# Replacing side chains in a minibinder against a Pullulanibacillus post-transcriptional regulator

The binder covers a mostly helical surface of a post-transcriptional regulator from Pullulanibacillus, where aromatic and aliphatic side chains lie beside polar and acidic ones. It is a 63-residue minibinder that meets this surface with two helices.

Target sequence: MHTMDKPIVHGEWDKRLQDLKPFIESKLQEFRLLGLTHIKEKELWAFIKEKMEKEGKKQKKQEWHLYEVVGHIMSVSVNDYMNKIRLEMFQGEDLLTMTQELL

Starting binder: MVSSEKEFLEELKEKAIRHFWRLFRRVSRRVEDEDEEKLKNVRKLIKQFKKIIEALERLIRDA

In silico complex, binder last:
């Protein structure tokens, strides 16, 4: 039995990172070619894990097959990531605005 | 279901091929703008696509 057949416990995706590297690196290059030239692998992988965390909670999923994780990596888009960044920027701007109003 | 994993991976491979061609057209747009940096990016894209297809084919074989 190959270790690649063993399910991944929810939240422990980093234990199979070596098997996932080609897919993560490919997505990273895609993001850089599409304009996110300074994105780091850690930032991209954290974003993908965050999406899987939410999906697993909704489905009460405790174990993941490797092919499922590969599917999630390959399906993430630059638009998904940019929407996260835009939301974080809006939240930061709100805080700055509130601080200026208090002064 | 053994056939569902292999079927999932085959579909994922087909989607990756279609996605590659869409991305390749975007990166290669404006043929008259063939600077050295654009050519390097195209070569990187092709290299990574080959790696992805090889990785997916390995998973399909083992499924």
């Amino acid at each position: 039995m190959h270790t690649m057949d063993k399910p991944i416990v929810h939240g422990e995706w980093d234990k199979r990172l070596q098997d996932l590297k080609p897919f993560i690196e490919s997505k990273l290059q895609e993001f850089r070619l599409l304009g996110l030239t300074h994105i780091k692998e850690k930032e991209l992988w954290a974003f993908i894990k965050e999406k899987m965390e939410k999906e697993g909670k909704k489905q009460k999923k405790q174990e993941w097959h490797l092919y499922e994780v590969v599917g999630h990596i390959m399906s993430v888009s630059v638009n998904d990531y940019m929407n996260k960044i835009r939301l974080e920027m809006f939240q930061g701007e709100d805080l700055l605005t509130m601080t200026q109003e208090l002064l | 279901m053994v056939s569902s994993e292999k079927e999932f991976l085959e579909e994922l491979k087909e989607k990756a091929i279609r996605h590659f061609w869409r991305l390749f057209r975007r990166v290669s747009r404006r043929v008259e703008d063939e600077d050295e940096e654009k050519l390097k990016n195209v070569r990187k894209l092709i290299k990574q696509f080959k790696k992805i297809i090889e990785a997916l084919e390995r998973l399909i074989r083992d499924a």

At the outset, the binder's first helix runs from the target's Tyr67, Val70, Gly71 and Met74 across to Glu30 and Leu34. Its second helix lies along the target's Leu33, Gln29, Ser26 and Phe23.

Each mutant is made from the best design so far, called the incumbent, and is compared with it. All structures and binding effects here are model predictions, so experiments might tell a different story.

## K44S

K44S is predicted to be tolerated, with no real change in binding. Lys44, on the binder's second helix, rests against the target's Gln29, which the shorter serine only grazes. That contact appears to add little, and the starting design remains the incumbent.

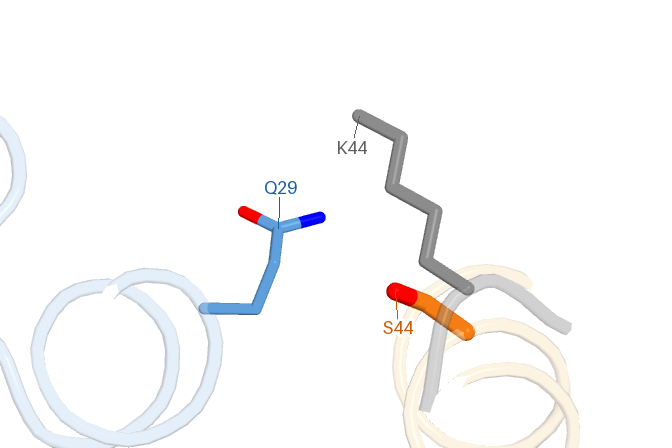
K44S beside the target's Gln29, with the old side chain gray, the new one orange and target residues blue. The close-ups each come from a single predicted structure, whose polar contacts are dashed; the text follows the consensus of the predictions, so the two can differ.

## R26F

With R26F, predicted binding is essentially unchanged. Arg26 on the binder's first helix hardly reaches the target's Leu34, whereas phenylalanine packs against it. An aromatic ring is a reasonable partner for leucine, but the added contact brings no clear benefit, and the replacement is not kept.

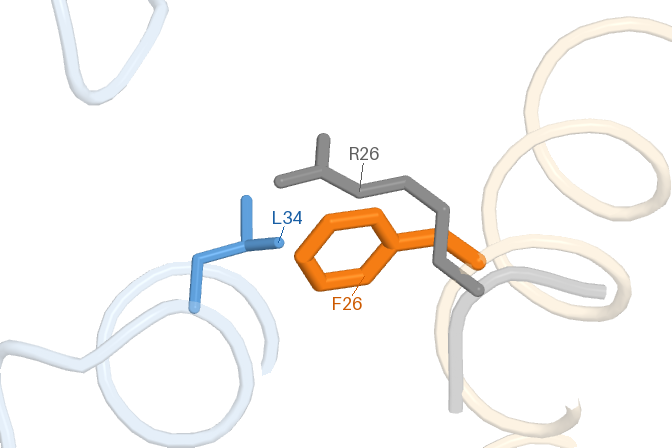
R26F and the target's Leu34.

## F8K

Computed binding goes up with F8K. Phe8, on the binder's first helix, contacts the target's Tyr67 and Gly71, while lysine keeps only Tyr67. Elsewhere, the binder's Leu12 gains the target's Tyr67 and its Leu59 gains Leu66, although its Leu56 loses Met74.

Lysine can lay its hydrocarbon stem against a ring while leaving its charge in water. Removing the bulky phenylalanine may also let the helices settle differently. This mutant becomes the incumbent.

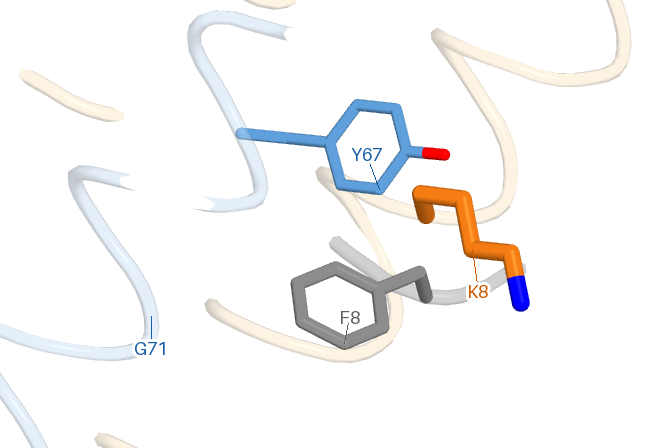
F8K with the target's Tyr67 and Gly71.

## L23Q

The L23Q mutant is a poorer predicted binder. Leu23 on the binder's first helix lies against the target's Glu30 and Leu34, and glutamine makes only glancing contact with either. A polar amide is probably a poor substitute for leucine's nonpolar branches here, so Leu23 stays.

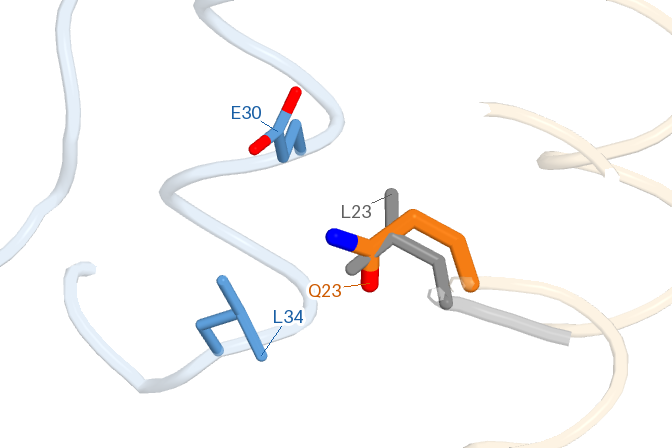
L23Q with the target's Glu30 and Leu34.

## E5K and R26H

Together, E5K and R26H, both on the first helix, sharply reduce predicted binding. The binder's Glu5 sits near the like charge of the target's Asp5. Lysine turns this into a salt bridge and still contacts the target's Tyr67. The binder's His26 rests on the target's Leu34, as Arg26 does in the incumbent, and a few contacts shift along the second helix.

These contacts do not explain the loss, and neither replacement can be singled out. Both are dropped, despite the attractive-looking charge pair.

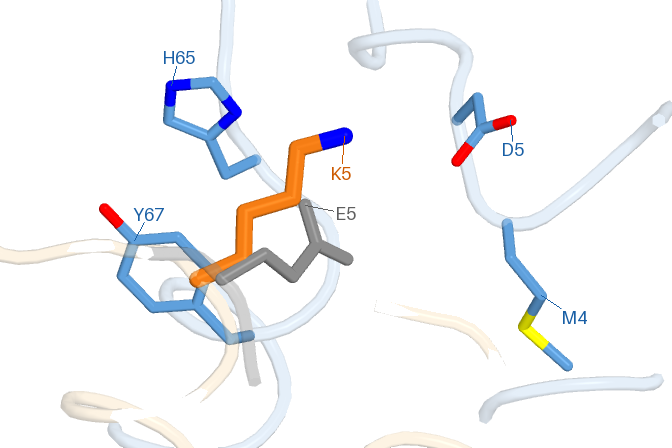
E5K amid the target's Met4, Asp5, His65 and Tyr67.

## L12V and V27W

The mutant carrying L12V and V27W is expected to be a much weaker binder. On the binder's first helix, Leu12 reaches the target's Tyr67, Val70, Gly71 and Met74, and valine falls short of Met74. Farther along, the binder's Val27 just brushes the target's Leu33, while tryptophan covers Leu33 and Leu34. The binder's Ile52 also picks up the target's Met74.

Valine may underfill one site, or tryptophan may crowd the other. Neither is carried forward.

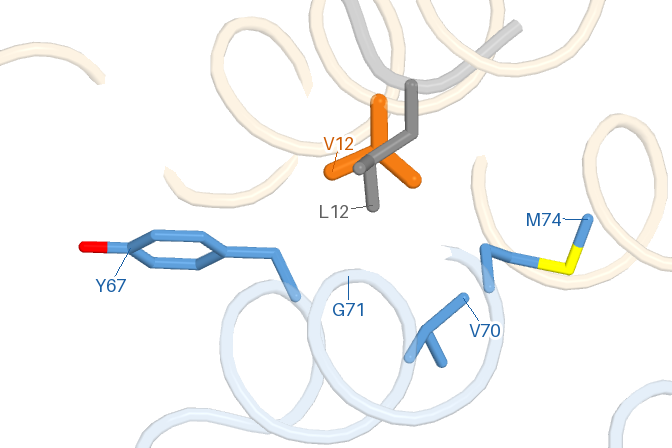
L12V with the target's Tyr67, Val70, Gly71 and Met74.

## E5K and A63I

Combining E5K with A63I is predicted to be severely damaging. In the incumbent, the binder's Glu5 contacts the target's Tyr67 near Asp5, and its terminal Ala63 has no consistent partner. The mutant cannot be placed reliably, so there are no new contacts to interpret. Both mutants containing Lys5 fare badly, which casts suspicion on it without isolating it. The incumbent stands.

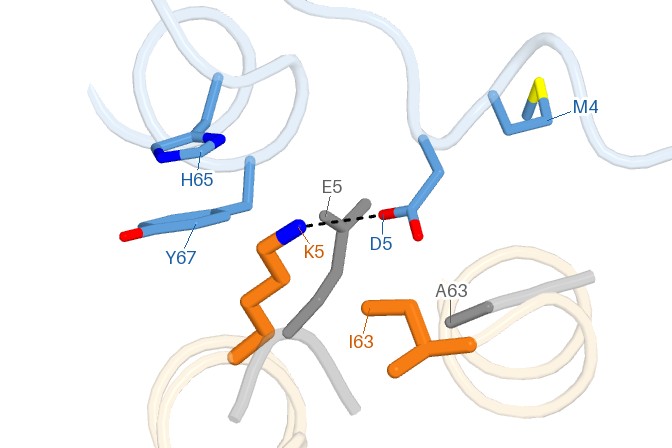
E5K and A63I, shown with the target's Met4, Asp5, His65 and Tyr67.

## L9A and D62N

Computed binding goes down with L9A and D62N. Leu9 on the binder's first helix leans on the target's Tyr67, while alanine holds no lasting contact. At the end of the second helix, Asp62 skims the target's Met4, and asparagine instead skims His2 and Asp5. The binder's Glu5 gains a hydrogen bond to the target's His65, and its Leu59 trades the target's Phe23 for Tyr67.

Lost nonpolar packing is a plausible cause, though the two replacements cannot be separated. Both are discarded.

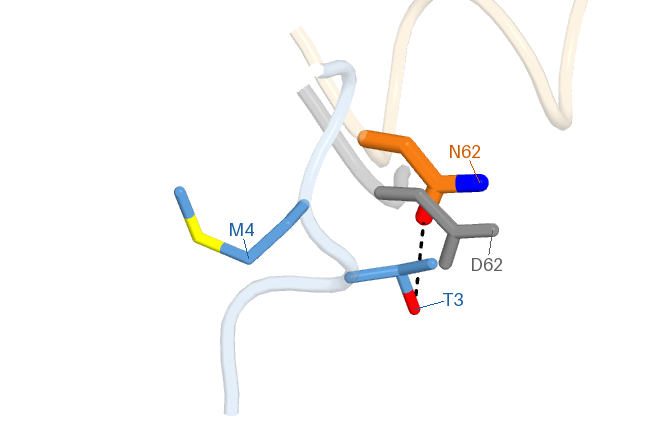
D62N near the target's Thr3 and Met4.

## A16I

A16I makes a far poorer predicted binder. Ala16, on the binder's first helix, is only just in contact with the target's Met74. Isoleucine presses against that methionine, but the binder's Leu12 loses its own contact with it. The space may be too tight for a larger side chain, and alanine is retained.

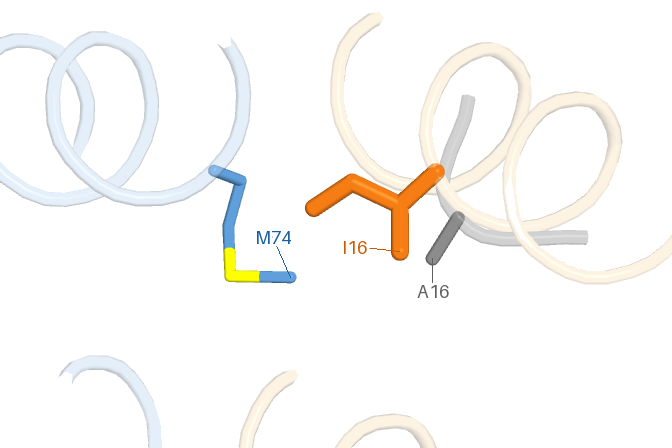
A16I next to the target's Met74.

## V2A and L59E

Predicted binding is greatly reduced by V2A with L59E. The binder's Val2, in the opening loop, has no regular target contact, but Leu59 on the second helix sits against the target's Phe23 and Leu66. No dependable bound arrangement emerges for the mutant. Burying a charge at that nonpolar site would be costly, making Glu59 the likelier culprit, though it is not tested alone. The pair is rejected.

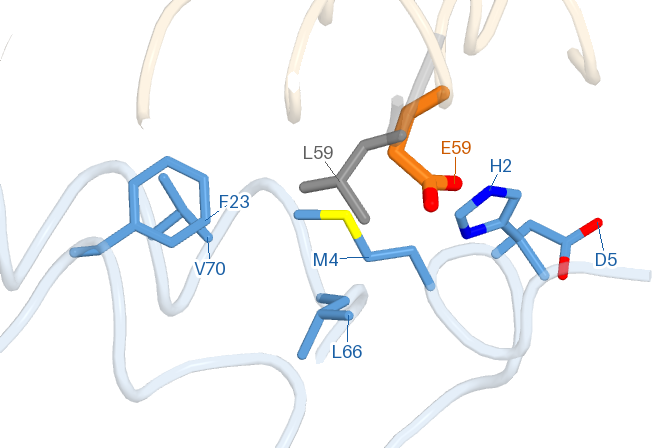
L59E among the target's His2, Met4, Asp5, Phe23, Leu66 and Val70.

## L59Q

On its own, L59Q sends computed binding steeply down. The binder's Gln59 keeps leucine's contact with the target's Phe23 but loses Leu66. Even an uncharged polar group seems unwelcome here, suggesting that the site needs a hydrophobic side chain spanning both residues. The incumbent is unchanged.

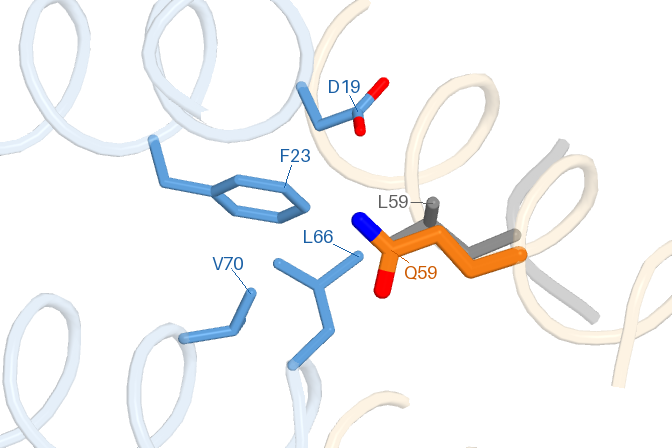
L59Q with the target's Asp19, Phe23, Leu66 and Val70.

## L12E and L56Q

L12E with L56Q gives what is expected to be a far weaker binder. The binder's Leu12 covers the target's patch around Val70, and its Leu56, on the second helix, meets the target's Phe23. With both made polar, the mutant's position on the target is uncertain. Either change could spoil hydrophobic packing, and both leucines stay.

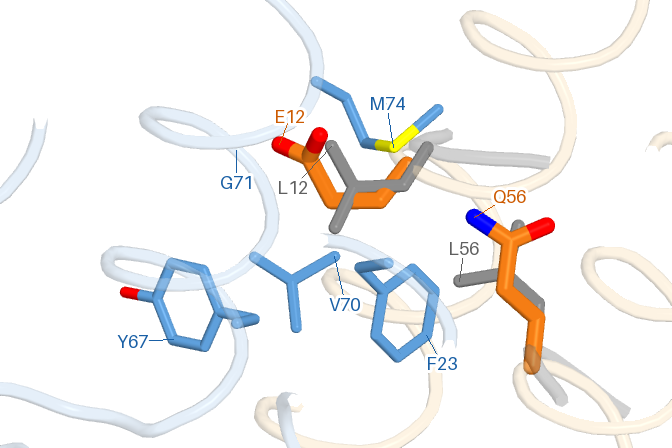
L12E and L56Q with the target's Phe23, Tyr67, Val70, Gly71 and Met74.

## V27L and L56K

The pairing of V27L and L56K is predicted to be highly damaging. It enlarges the binder's Val27, at the fringe of the target's Leu33, and puts a charge where the binder's Leu56 meets the target's Phe23. The resulting complex is too uncertain to show contacts. Losing Leu56 may be the problem, but the other replacement could contribute, and neither is kept.

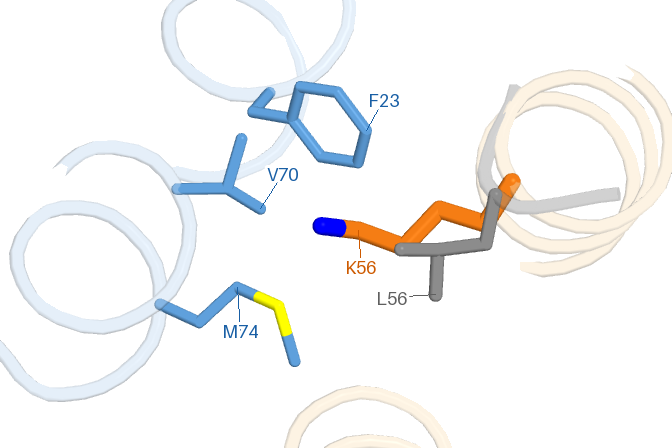
L56K, with the mutant laid onto the earlier design's pose, beside the target's Phe23, Val70 and Met74.

## A16F

With A16F, predicted binding falls a long way. Phenylalanine on the binder's first helix packs against the target's Met74, which alanine scarcely reaches, and no lost contact accounts for the drop. Isoleucine has a similar effect, so the simplest inference is that position 16 has little room. Ala16 remains.

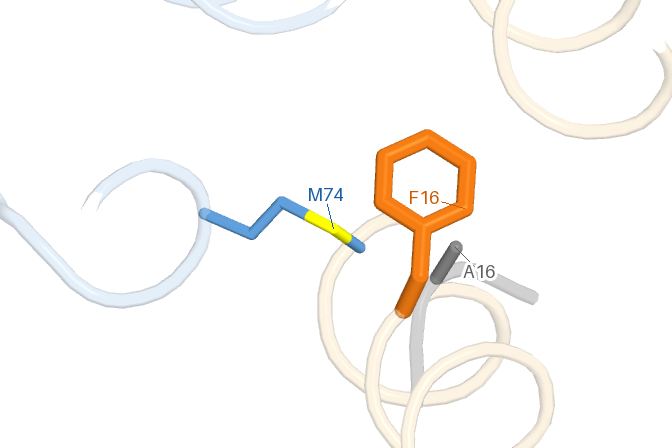
A16F next to the target's Met74.

## E5A and L59F

E5A and L59F together improve predicted binding. The binder's Ala5 keeps contact with the target's Tyr67 while removing the negative charge near Asp5. The binder's Phe59 retains the target's Phe23 and Leu66 and extends to Met4 and Asp19. Meanwhile, the binder's Gln48 gains the target's Ser26, and its Leu12 loses Gly71.

Relief of charge repulsion and fuller nonpolar packing could each help, and their shares are unknown. Both replacements join Lys8 in the new incumbent.

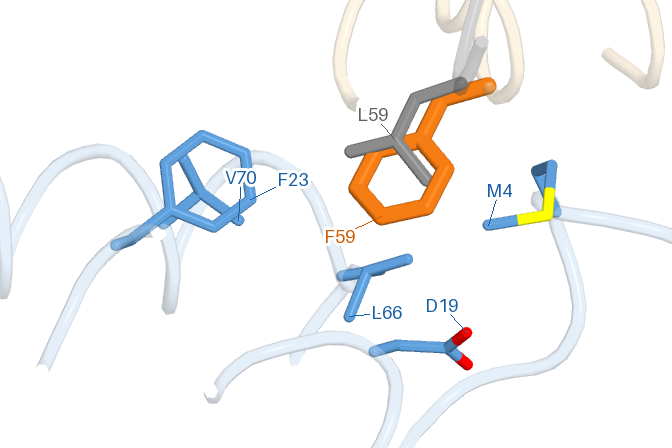
L59F with the target's Met4, Asp19, Phe23, Leu66 and Val70.

## I52V and A55M

I52V plus A55M, both on the binder's second helix, yields a poorer predicted binder. Ile52 contacts the target's Phe23 and Ser26, and valine keeps only Phe23. Methionine at binder position 55 meets the same target residues as alanine, Pro22 and Phe23, while the binder's Leu12 regains the target's Gly71. Shifting bulk along this helix may worsen the fit around the target's Phe23, though either change could be responsible. The incumbent holds.

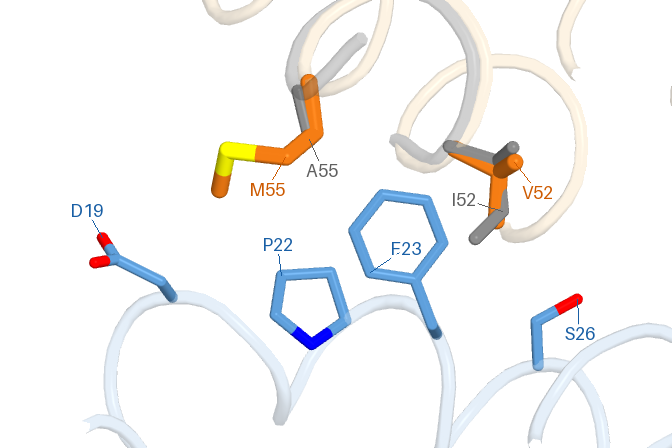
I52V and A55M with the target's Asp19, Pro22, Phe23 and Ser26.

## L9F and K44S

The mutant with L9F and K44S is expected to be a stronger binder. The binder's Phe9 keeps leucine's contact with the target's Tyr67 and adds Leu66. Its Ser44 forms a hydrogen bond to the target's Gln29, which Lys44 only grazes in the incumbent. The binder's Ile52 loses contact with the target's Ser26.

K44S alone makes no difference in the starting design, which points toward the broader packing of Phe9. However, the serine's hydrogen bond is absent in that earlier mutant and may contribute here. Both replacements are kept.

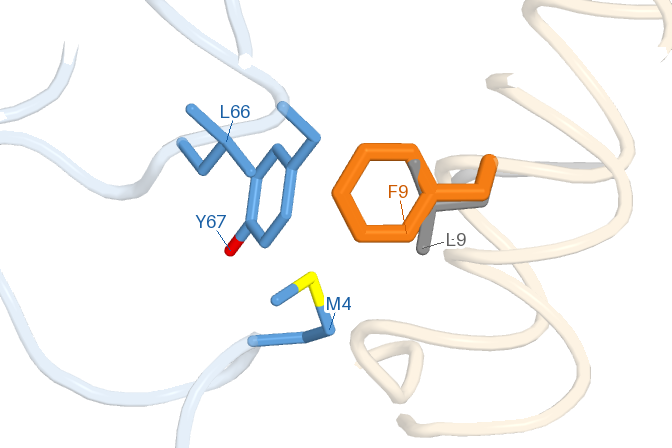
L9F with the target's Met4, Leu66 and Tyr67.

## The resulting design

The best design overall carries E5A, F8K, L9F, K44S and L59F. Its predicted binding is much better than that of the starting binder, and its interface is modelled with confidence.

Final binder: MVSSAKEKFEELKEKAIRHFWRLFRRVSRRVEDEDEEKLKNVRSLIKQFKKIIEALERFIRDA

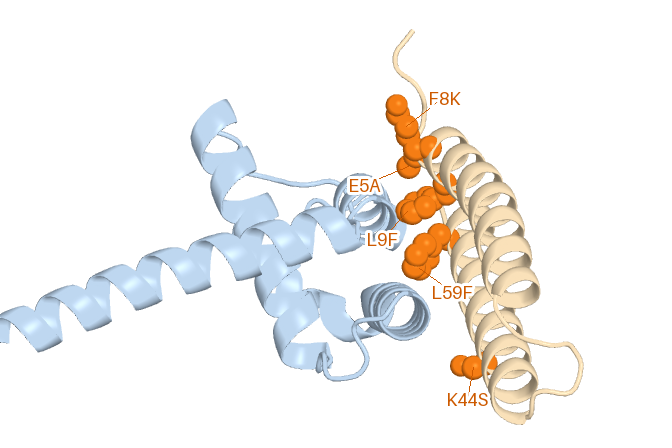
The final complex, with the target pale blue, the binder pale orange and side chains that differ from the start shown as orange spheres.

## What this target wants from a binder

The predictions favor hydrophobic coverage of the target's Phe23, Leu66, Tyr67, Val70 and Met74. On the binder, Leu12 and Phe9 cover the Tyr67 side, while Ile52, Ala55, Leu56 and Phe59 gather around Phe23. Beside the target's Tyr67, the binder does better with lysine than phenylalanine at position 8, and the best design has a small, neutral alanine at position 5.

At the other end, the predictions favor the binder's Leu23 over glutamine against the target's Glu30 and Leu34. The binder's His19 and Ser44 supply hydrogen bonds to the target's Glu30 and Gln29, although their individual value is not established. Binder positions 26 and 44 each tolerate a quite different side chain.

The clearest things to avoid in the binder are bulk at position 16 and polar side chains at 23 and 59. Lysine at 5, shorter side chains at 9, 12 and 52, and polar ones at 12 and 56 also look unfavorable, though they appear only in paired replacements. Overall, the predictions favor nonpolar side chains sized to the available space, and an extra contact or salt bridge does not by itself signal a better design.